Engineer: The target is an HTH araC/xylS-type domain-containing protein from Bacillota.

Target sequence: MSSMDEVIMAINFIEANLTKKMDLDMISGAVHYSKYHLHRVFSDTVGLTIHDYIQRRQLTESAKLLVFSCKPIVQIAFLSGYQSQQAFTNAFTAMYRMPPNMYRENERFSPSE

Starting nanobody, numbered sequentially: QVQLVESGGGLVQAGGSLRLSCAASGSISEINIMGWYRQAPGKQREVVATSFGGNYIKYADSVKGRFTISRDNDKNTVDLQMNNLKPEDTADYYCRALVRLGSGSIGFYWGQGTQVTVSS

Folding the sequences together gives this model.
């Protein structure tokens, strides 16, 4: 099995489990490779660490939920694999440069400006 | 399938600038990651810059402050603006993308490469 096949298997697993908290042990177990091997080959192939990939994917999906649903922020945090609203808010703000509640308000209105 | 086509390589004097462009075509539902890799003769291929979704960007330390990646999701293109070029930047430059196809399958694709030569 090539390194490309391993990375594709890991990505498919991540994409199927975006609503859950994931870590390297969970993914390496699902694809049956050592976590150190998987971490190295993923970074070399994708150009991001597995952690970076997961975080960005979950936050991207959360931004969609903020705009297209009425779910409370705390619920969106848990649906994005975070263990607390504060952890979610910190990560979201770092990525989108504004807190989730402000993002929701700004993106729900058609900006007149 | 998906094809990545690079353009913009060439010969430039040290301190000069080049802009590389890469366009993705084919049966594409979504492009999650686009980026640039390079390989100098006799060296391992290395990541130069990666764009995820257009709002997260990562650069190799050796190019930070000199190179800028930009992405156009409507055209499925990624550009690399290379300023203050050095002879050490001489390499074949490759576009790479993680793509979700129209069929729903996920794949990685490489361009054929474009050569950049920086003369002293």
């Amino acid at each position: 099995m090539s390194s490309m096949d391993e990375v594709i298997m890991a990505i498919n697993f991540i994409e199927a489990n975006l609503t859950k908290k994931m870590d390297l042990d969970m993914i390496s177990g699902a694809v049956h490779y050592s976590k150190y091997h998987l971490h190295r080959v993923f970074s070399d192939t994708v150009g991001l660490t597995i952690h970076d990939y997961i975080q960005r994917r979950q936050l991207t999906e959360s931004a969609k939920l903020l705009v297209f649903s009425c779910k409370p922020i705390v619920q969106i945090a848990f649906l994005s694999g975070y263990q607390s609203q504060q952890a979610f808010t910190n990560a979201f703000t770092a990525m989108y440069r504004m807190p989730p509640n402000m993002y929701r308000e700004n993106e729900r209105f058609s900006p007149s400006e | 399938q998906v094809q990545l086509v690079e353009s913009g390589g060439g010969l430039v004097q040290a301190g000069g600038s080049l802009r590389l462009s890469c366009a993705a075509s084919g049966s594409i539902s979504e492009i999650n990651i686009m980026g640039w890799y390079r390989q100098a003769p006799g060296k391992q291929r290395e990541v130069v810059a990666t764009s995820f979704g257009g709002n997260y960007i990562k650069y190799a330390d050796s190019v930070k402050g000199r190179f800028t990646i930009s992405r156009d999701n409507d055209k499925n293109t990624v550009d690399l603006q290379m300023n203050n070029l050095k002879p050490e930047d001489t390499a074949d430059y490759y576009c790479r993308a993680l793509v979700r196809l129209g069929s729903g399958s996920i794949g990685f694709y490489w361009g054929q490469g474009t050569q950049v030569t920086v003369s002293s």

Analyst: The structures and the effect of every change are computed predictions, not measurements.

Engineer: What happens when the binder's Ile33, in CDR1, goes to Trp?

Analyst: The parent has no reliable pose, so Ile33 has no contacts to assign. The mutant ranks lower. It has no reliable pose either, which leaves the drop unexplained.

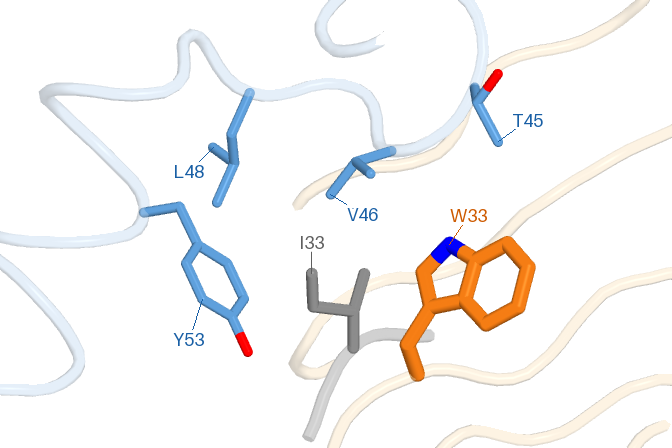
Ile33 to Trp near target Thr45, Val46, Leu48 and Tyr53, with the old side chain gray, the new one orange and the target's residues blue. In every panel, a dashed line is a polar contact in that particular model; a bond that most other predictions lack is treated as absent in the text.

Engineer: And Phe52 to Tyr, in the binder's CDR2?

Analyst: Phe52 likewise has no dependable contacts. The mutant ranks higher and becomes the parent. A defined pose appears, with Tyr52 lying against target Val46, Gly47 and Leu48 and hydrogen bonding to the Val46 backbone. The added hydroxyl plausibly anchors the ring beside this target loop.

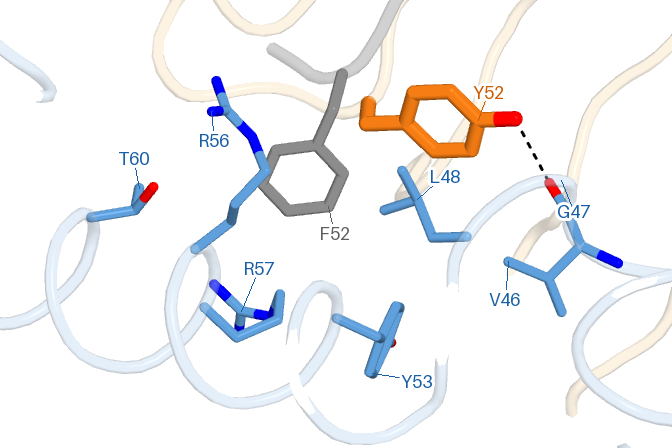
Phe52 to Tyr, with target Val46, Gly47, Leu48 and Tyr53.

Engineer: What about the binder's Lys58 to Gln, also in CDR2?

Analyst: Lys58 hydrogen bonds to the backbone of target Gly47. Predicted binding is much weaker with Gln, and the pose becomes uncertain. Gln can donate hydrogen bonds too, so lysine's reach or charge probably matters.

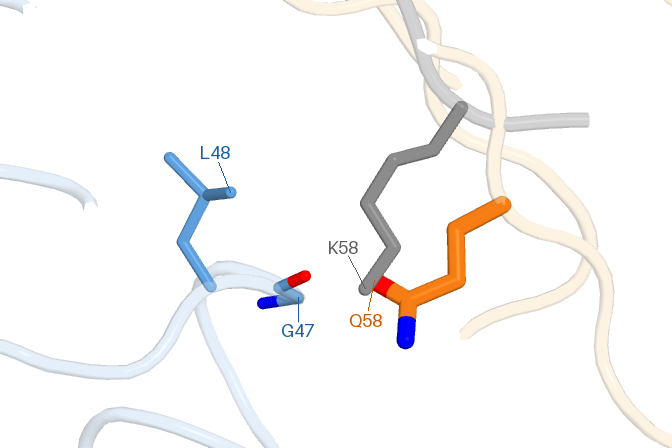
Lys58 to Gln, with target Gly47 and Leu48.

Engineer: Suppose the binder's Tyr52 goes to Val.

Analyst: Tyr52 covers target Val46 to Leu48 and bonds to the backbone there. Val scores far below it, with no trustworthy pose. A short, branched side chain likely offers too little surface, and it cannot make the hydrogen bond.

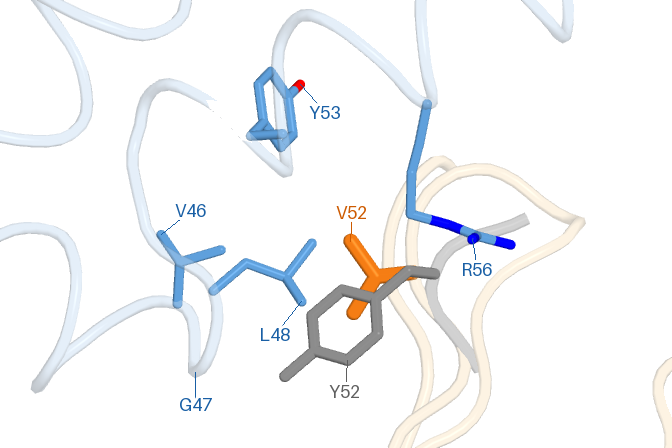
Tyr52 to Val, laid onto the parent's pose, with target Val46, Gly47 and Leu48.

Engineer: How does Tyr56 to Ala fare in the binder's CDR2?

Analyst: That ring rests on target Leu48 and Arg56. The mutant ranks lower, and its placement is unresolved. A methyl group presumably cannot replace a ring that covers both a leucine and an arginine side chain.

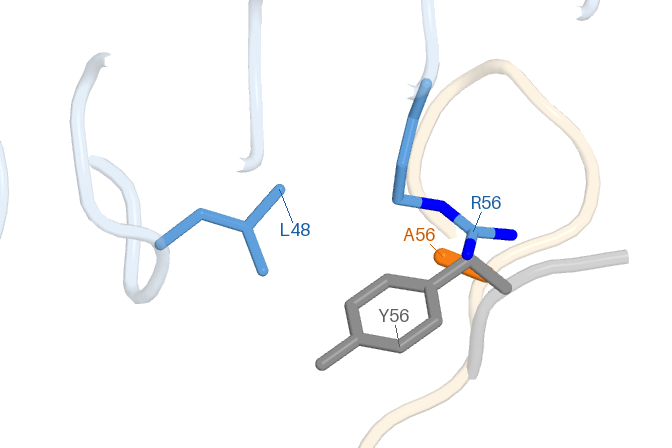
Tyr56 to Ala, laid onto the parent's pose, with target Leu48 and Arg56.

Engineer: Over in the binder's CDR3, what does Ile106 to Phe do?

Analyst: Ile106 touches Ile11 and Asn12 on a target helix. Predicted affinity is higher with Phe, so this change is carried forward. The ring keeps Ile11 and meets Glu15 in place of Asn12. Its broader face may cover more of the helix, including the carbon stem of the glutamate.

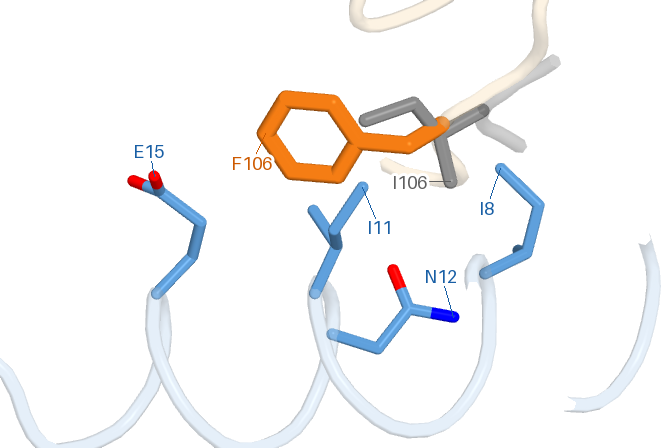
Ile106 to Phe, with target Ile8, Ile11, Asn12 and Glu15.

Engineer: What about Tyr52 to Asp in the binder?

Analyst: Tyr52 still supplies the packing and backbone bond around target Val46. Asp is predicted to be severely damaging, and no convincing pose remains. It removes the ring and puts a negative charge by a largely nonpolar stretch, either of which could be costly.

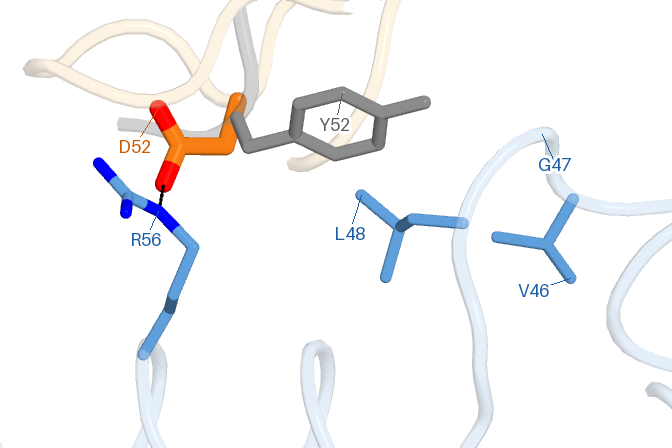
Tyr52 to Asp, with target Val46, Gly47, Leu48 and Arg56.

Engineer: Take these CDR3 changes together: Arg96 to Thr, Ser105 to Thr and Phe108 to Leu.

Analyst: In the parent, Arg96 hydrogen bonds to the backbone of target Thr45, Ser105 has no lasting contact, and Phe108 sits against target Met4, Ile8, Ile11 and Thr45. The mutant scores below the parent.

Thr96 has no stable partner, Thr105 grazes target Asn12, and Leu108 retains only Met4 and Ile8. The binder's Ile33 and Leu98 pick up target Tyr53 and its Trp110 reaches Met4, but its Arg100 loses a salt bridge to Glu15. This mutant alone cannot show which change is responsible.

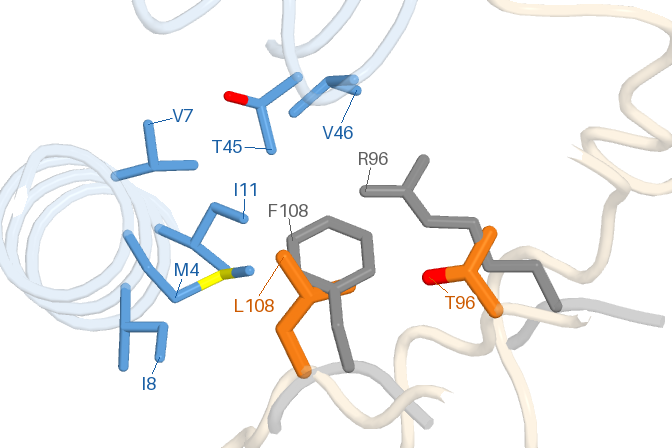
Phe108 to Leu and Arg96 to Thr, with target Met4, Ile8, Ile11 and Thr45.

Engineer: Then what does the binder's Phe108 to Leu do by itself?

Analyst: The ring spans target Met4, Ile8, Ile11 and Thr45. With Leu, the design ranks far lower. It holds Met4 and Ile8 but lets go of the others, suggesting that Leu underfills the patch in this pose. The binder's Ile33 and Leu98 gain target Tyr53, and its framework Tyr37 bonds to the Thr45 backbone, evidently without compensating.

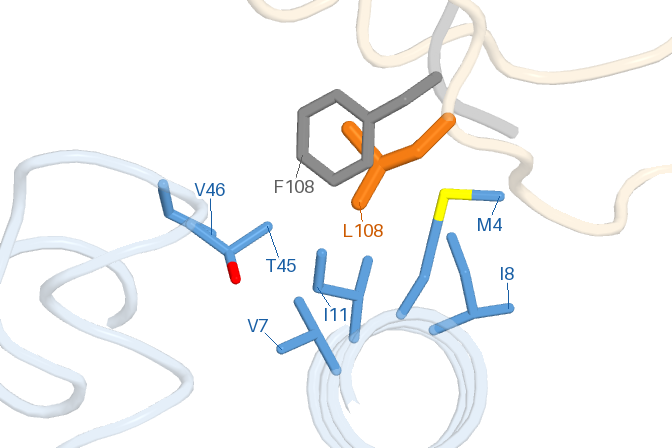
Phe108 to Leu, with target Met4, Ile8, Ile11 and Thr45.

Engineer: And the binder's Phe108 to Ile?

Analyst: Starting from the same ring contacts, predicted binding is weaker. Ile also reaches only target Met4 and Ile8, so hydrophobicity alone seems insufficient in this parent. The contacts don't explain why it costs less than Leu.

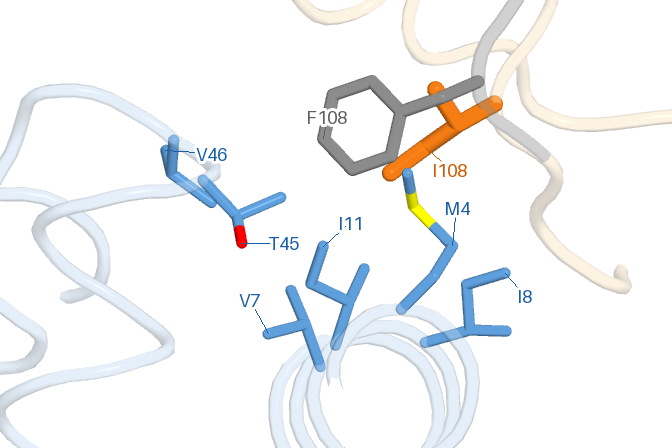
Phe108 to Ile, with target Met4, Ile8, Ile11 and Thr45.

Engineer: How about the binder's Tyr52 to Gln?

Analyst: Tyr52 both packs and hydrogen bonds along target Val46 to Leu48. The mutant scores far below the parent and has no settled pose. Gln offers hydrogen bonding without a ring, and Phe offers a ring without a hydroxyl, so this position appears to need both.

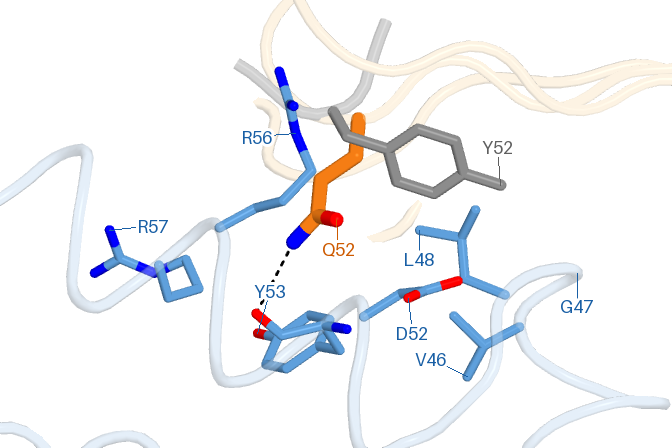
Tyr52 to Gln, with target Val46, Gly47, Leu48 and Tyr53.

Engineer: What if the binder's Phe108 goes to Lys?

Analyst: Its target neighbors, Met4, Ile8, Ile11 and Thr45, are mostly nonpolar. Predicted affinity is much lower, and the binder cannot be placed with confidence. Burying a charge among those side chains is probably unfavorable.

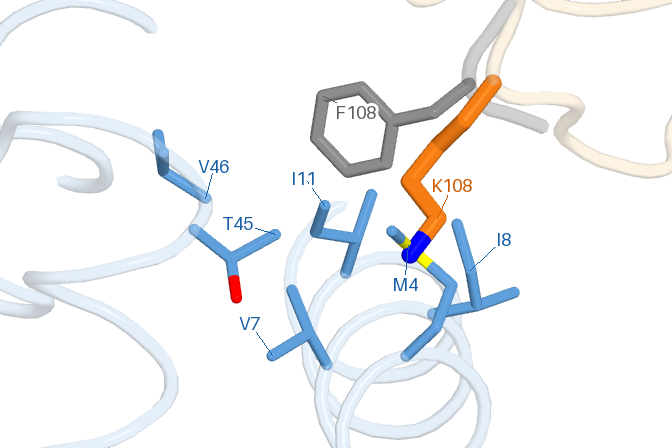
Phe108 to Lys, laid onto the parent's pose, with target Met4, Ile8, Ile11 and Thr45.

Engineer: What does the binder's Arg96 to Thr do alone?

Analyst: Arg96 reaches the backbone of target Thr45. The change is predicted to be strongly damaging. Thr makes no persistent contact, likely being too short, and the pose shifts. The binder's Tyr37 bonds to that backbone instead and its Trp110 meets target Met4, while its Asn32 loses a hydrogen bond to target Tyr53.

This change and Leu108 each cost more alone than the combined mutant containing both, so the effects do not simply add.

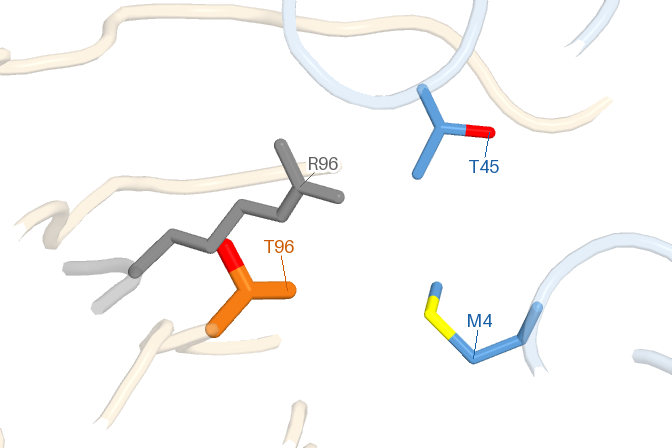
Arg96 to Thr, with target Met4 and Thr45.

Engineer: And Phe108 to Gly in the binder?

Analyst: Phe108 fills the space between target Met4, Ile8, Ile11 and Thr45. Gly ranks far lower, with no credible pose. Removing the side chain presumably leaves that patch bare and may also loosen CDR3.

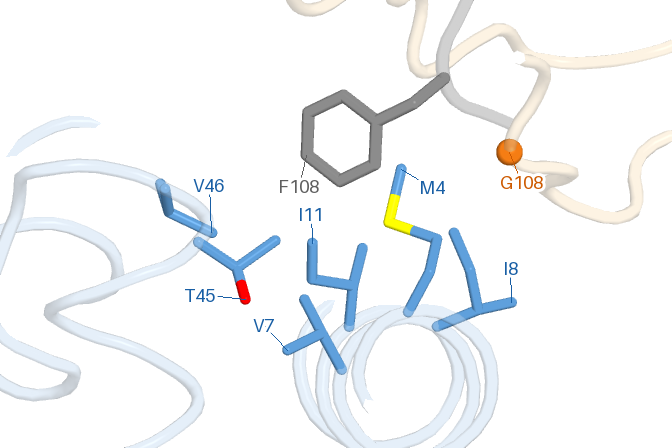
Phe108 to Gly, laid onto the parent's pose, with target Met4, Ile8, Ile11 and Thr45.

Engineer: Consider Asn32 to Ile in CDR1, Ile57 to Phe in CDR2 and Ser105 to Thr in CDR3, all at once.

Analyst: The binder's Asn32 hydrogen bonds to target Tyr53, while its Ile57 and Ser105 have no consistent contacts. The combination is predicted to be advantageous and becomes the parent. Ile32 only brushes target Tyr53 and Arg57, and neither Phe57 nor Thr105 engages the target steadily.

More happens elsewhere. The binder's Ile33 settles against target Leu48 and Tyr53, and its Tyr37 bonds to the Asp44 backbone. Its Tyr52 gives up Leu48 and the Val46 bond, and its Lys58 loses the Gly47 bond. The gain may come from this reseating, but no single change can be credited.

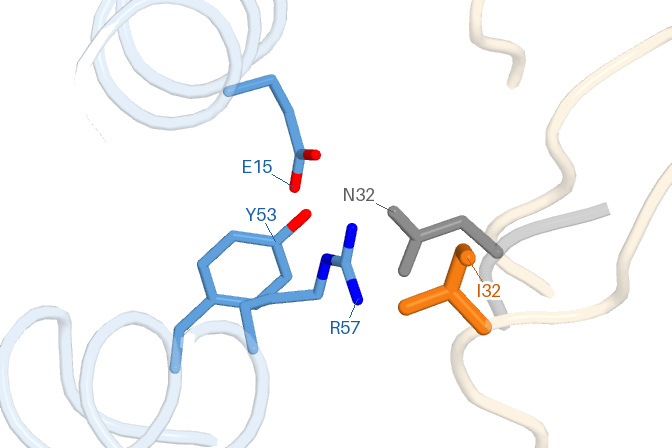
Asn32 to Ile, with target Glu15, Tyr53 and Arg57.

Engineer: What does the binder's Phe108 to Leu do in this parent?

Analyst: Here the ring touches target Met4, Val7, Ile8, Ile11, Thr45 and Val46. The mutant scores above the parent and replaces it. Leu keeps Met4, Val7, Ile8 and Thr45, whereas in the earlier background it holds only Met4 and Ile8. The rearranged interface may let a smaller side chain fit well, though the contacts don't show why it surpasses Phe.

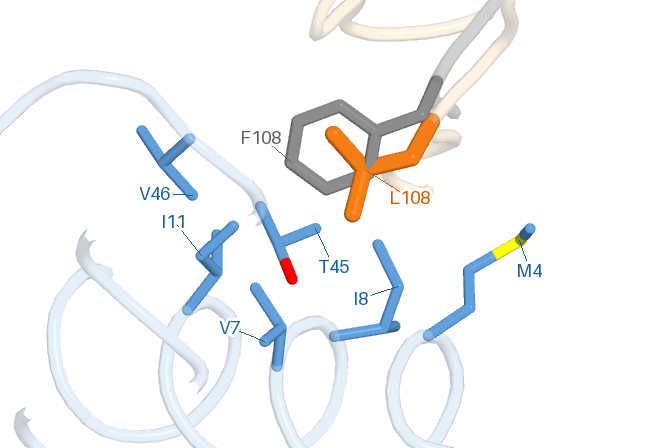
Phe108 to Leu, with target Met4, Val7, Ile8 and Thr45.

Engineer: What about the binder's Tyr52 to Thr, Leu98 to Ile and Phe106 to Met together?

Analyst: Tyr52 now lies along target Arg56 and Arg57, hydrogen bonding to the Arg56 backbone and to Thr60. In CDR3, Leu98 touches target Ile11 and Tyr53, and Phe106 touches Ile11 and Glu15. Predicted binding is much weaker.

Thr52 scarcely reaches target Leu48 and Arg56, Ile98 trades Tyr53 for Val46, and Met106 trades Glu15 for Asn12. The binder's Tyr37 loses its bond to target Asp44, and its Thr50 loses Gly47. Its Ile32 gains target Arg57, and its Glu30 forms a salt bridge with target Lys64 but approaches the like-charged Glu61. Losing Tyr52 is a likely contributor, given the other replacements there, but it isn't isolated.

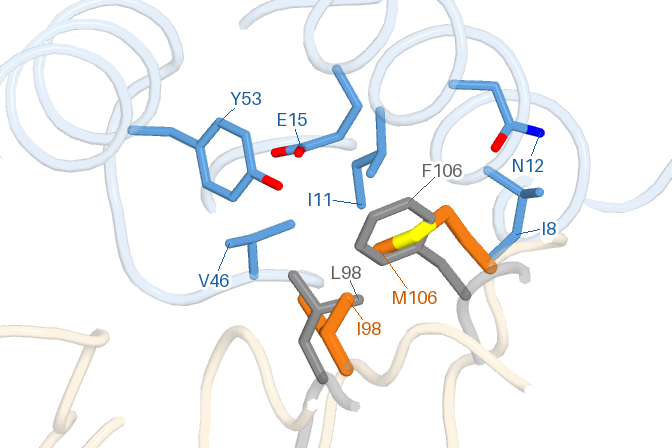
Phe106 to Met and Leu98 to Ile, with target Ile11, Asn12, Glu15, Val46 and Tyr53.

Engineer: Which design is best overall?

Analyst: The one carrying Asn32 to Ile, Phe52 to Tyr, Ile57 to Phe, Ser105 to Thr, Ile106 to Phe and Phe108 to Leu. It ranks far higher than the start, and its interface is confidently predicted.

Its sequence is: QVQLVESGGGLVQAGGSLRLSCAASGSISEIIIMGWYRQAPGKQREVVATSYGGNYFKYADSVKGRFTISRDNDKNTVDLQMNNLKPEDTADYYCRALVRLGSGTFGLYWGQGTQVTVSS

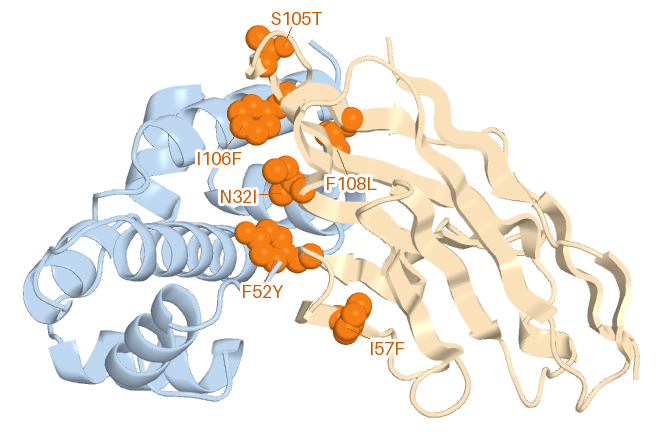
The whole final complex, with the target pale blue, the binder pale orange and side chains that differ from the start as orange spheres.

Engineer: So what does this target want from a binder?

Analyst: The predictions favor hydrophobic CDR3 side chains on the target helix running from Met4 to Glu15. The binder's Phe106 covers Ile11 and Glu15, its Leu98 bridges Ile11 and Tyr53, and its residue 108 fills the patch around Met4 and Ile8. Whether Phe or Leu suits 108 depends on the rest of the binder.

They also favor hydrogen bonds to the target backbone from Asp44 to Gly47, supplied by the binder's Tyr37, Thr50 and long Arg96. Target Leu48 is covered by the binder's Ile33, Tyr56 and Lys58, and that lysine also pairs with target Asp52. Binder position 52 favors Tyr, with its ring against target Arg56 and Arg57 and hydrogen bonds to Arg56 and Thr60.

They disfavor replacing the binder's Tyr52, stripping the ring from its Tyr56, shortening its Lys58 or Arg96, enlarging its Ile33 to Trp, and putting Lys or Gly at 108.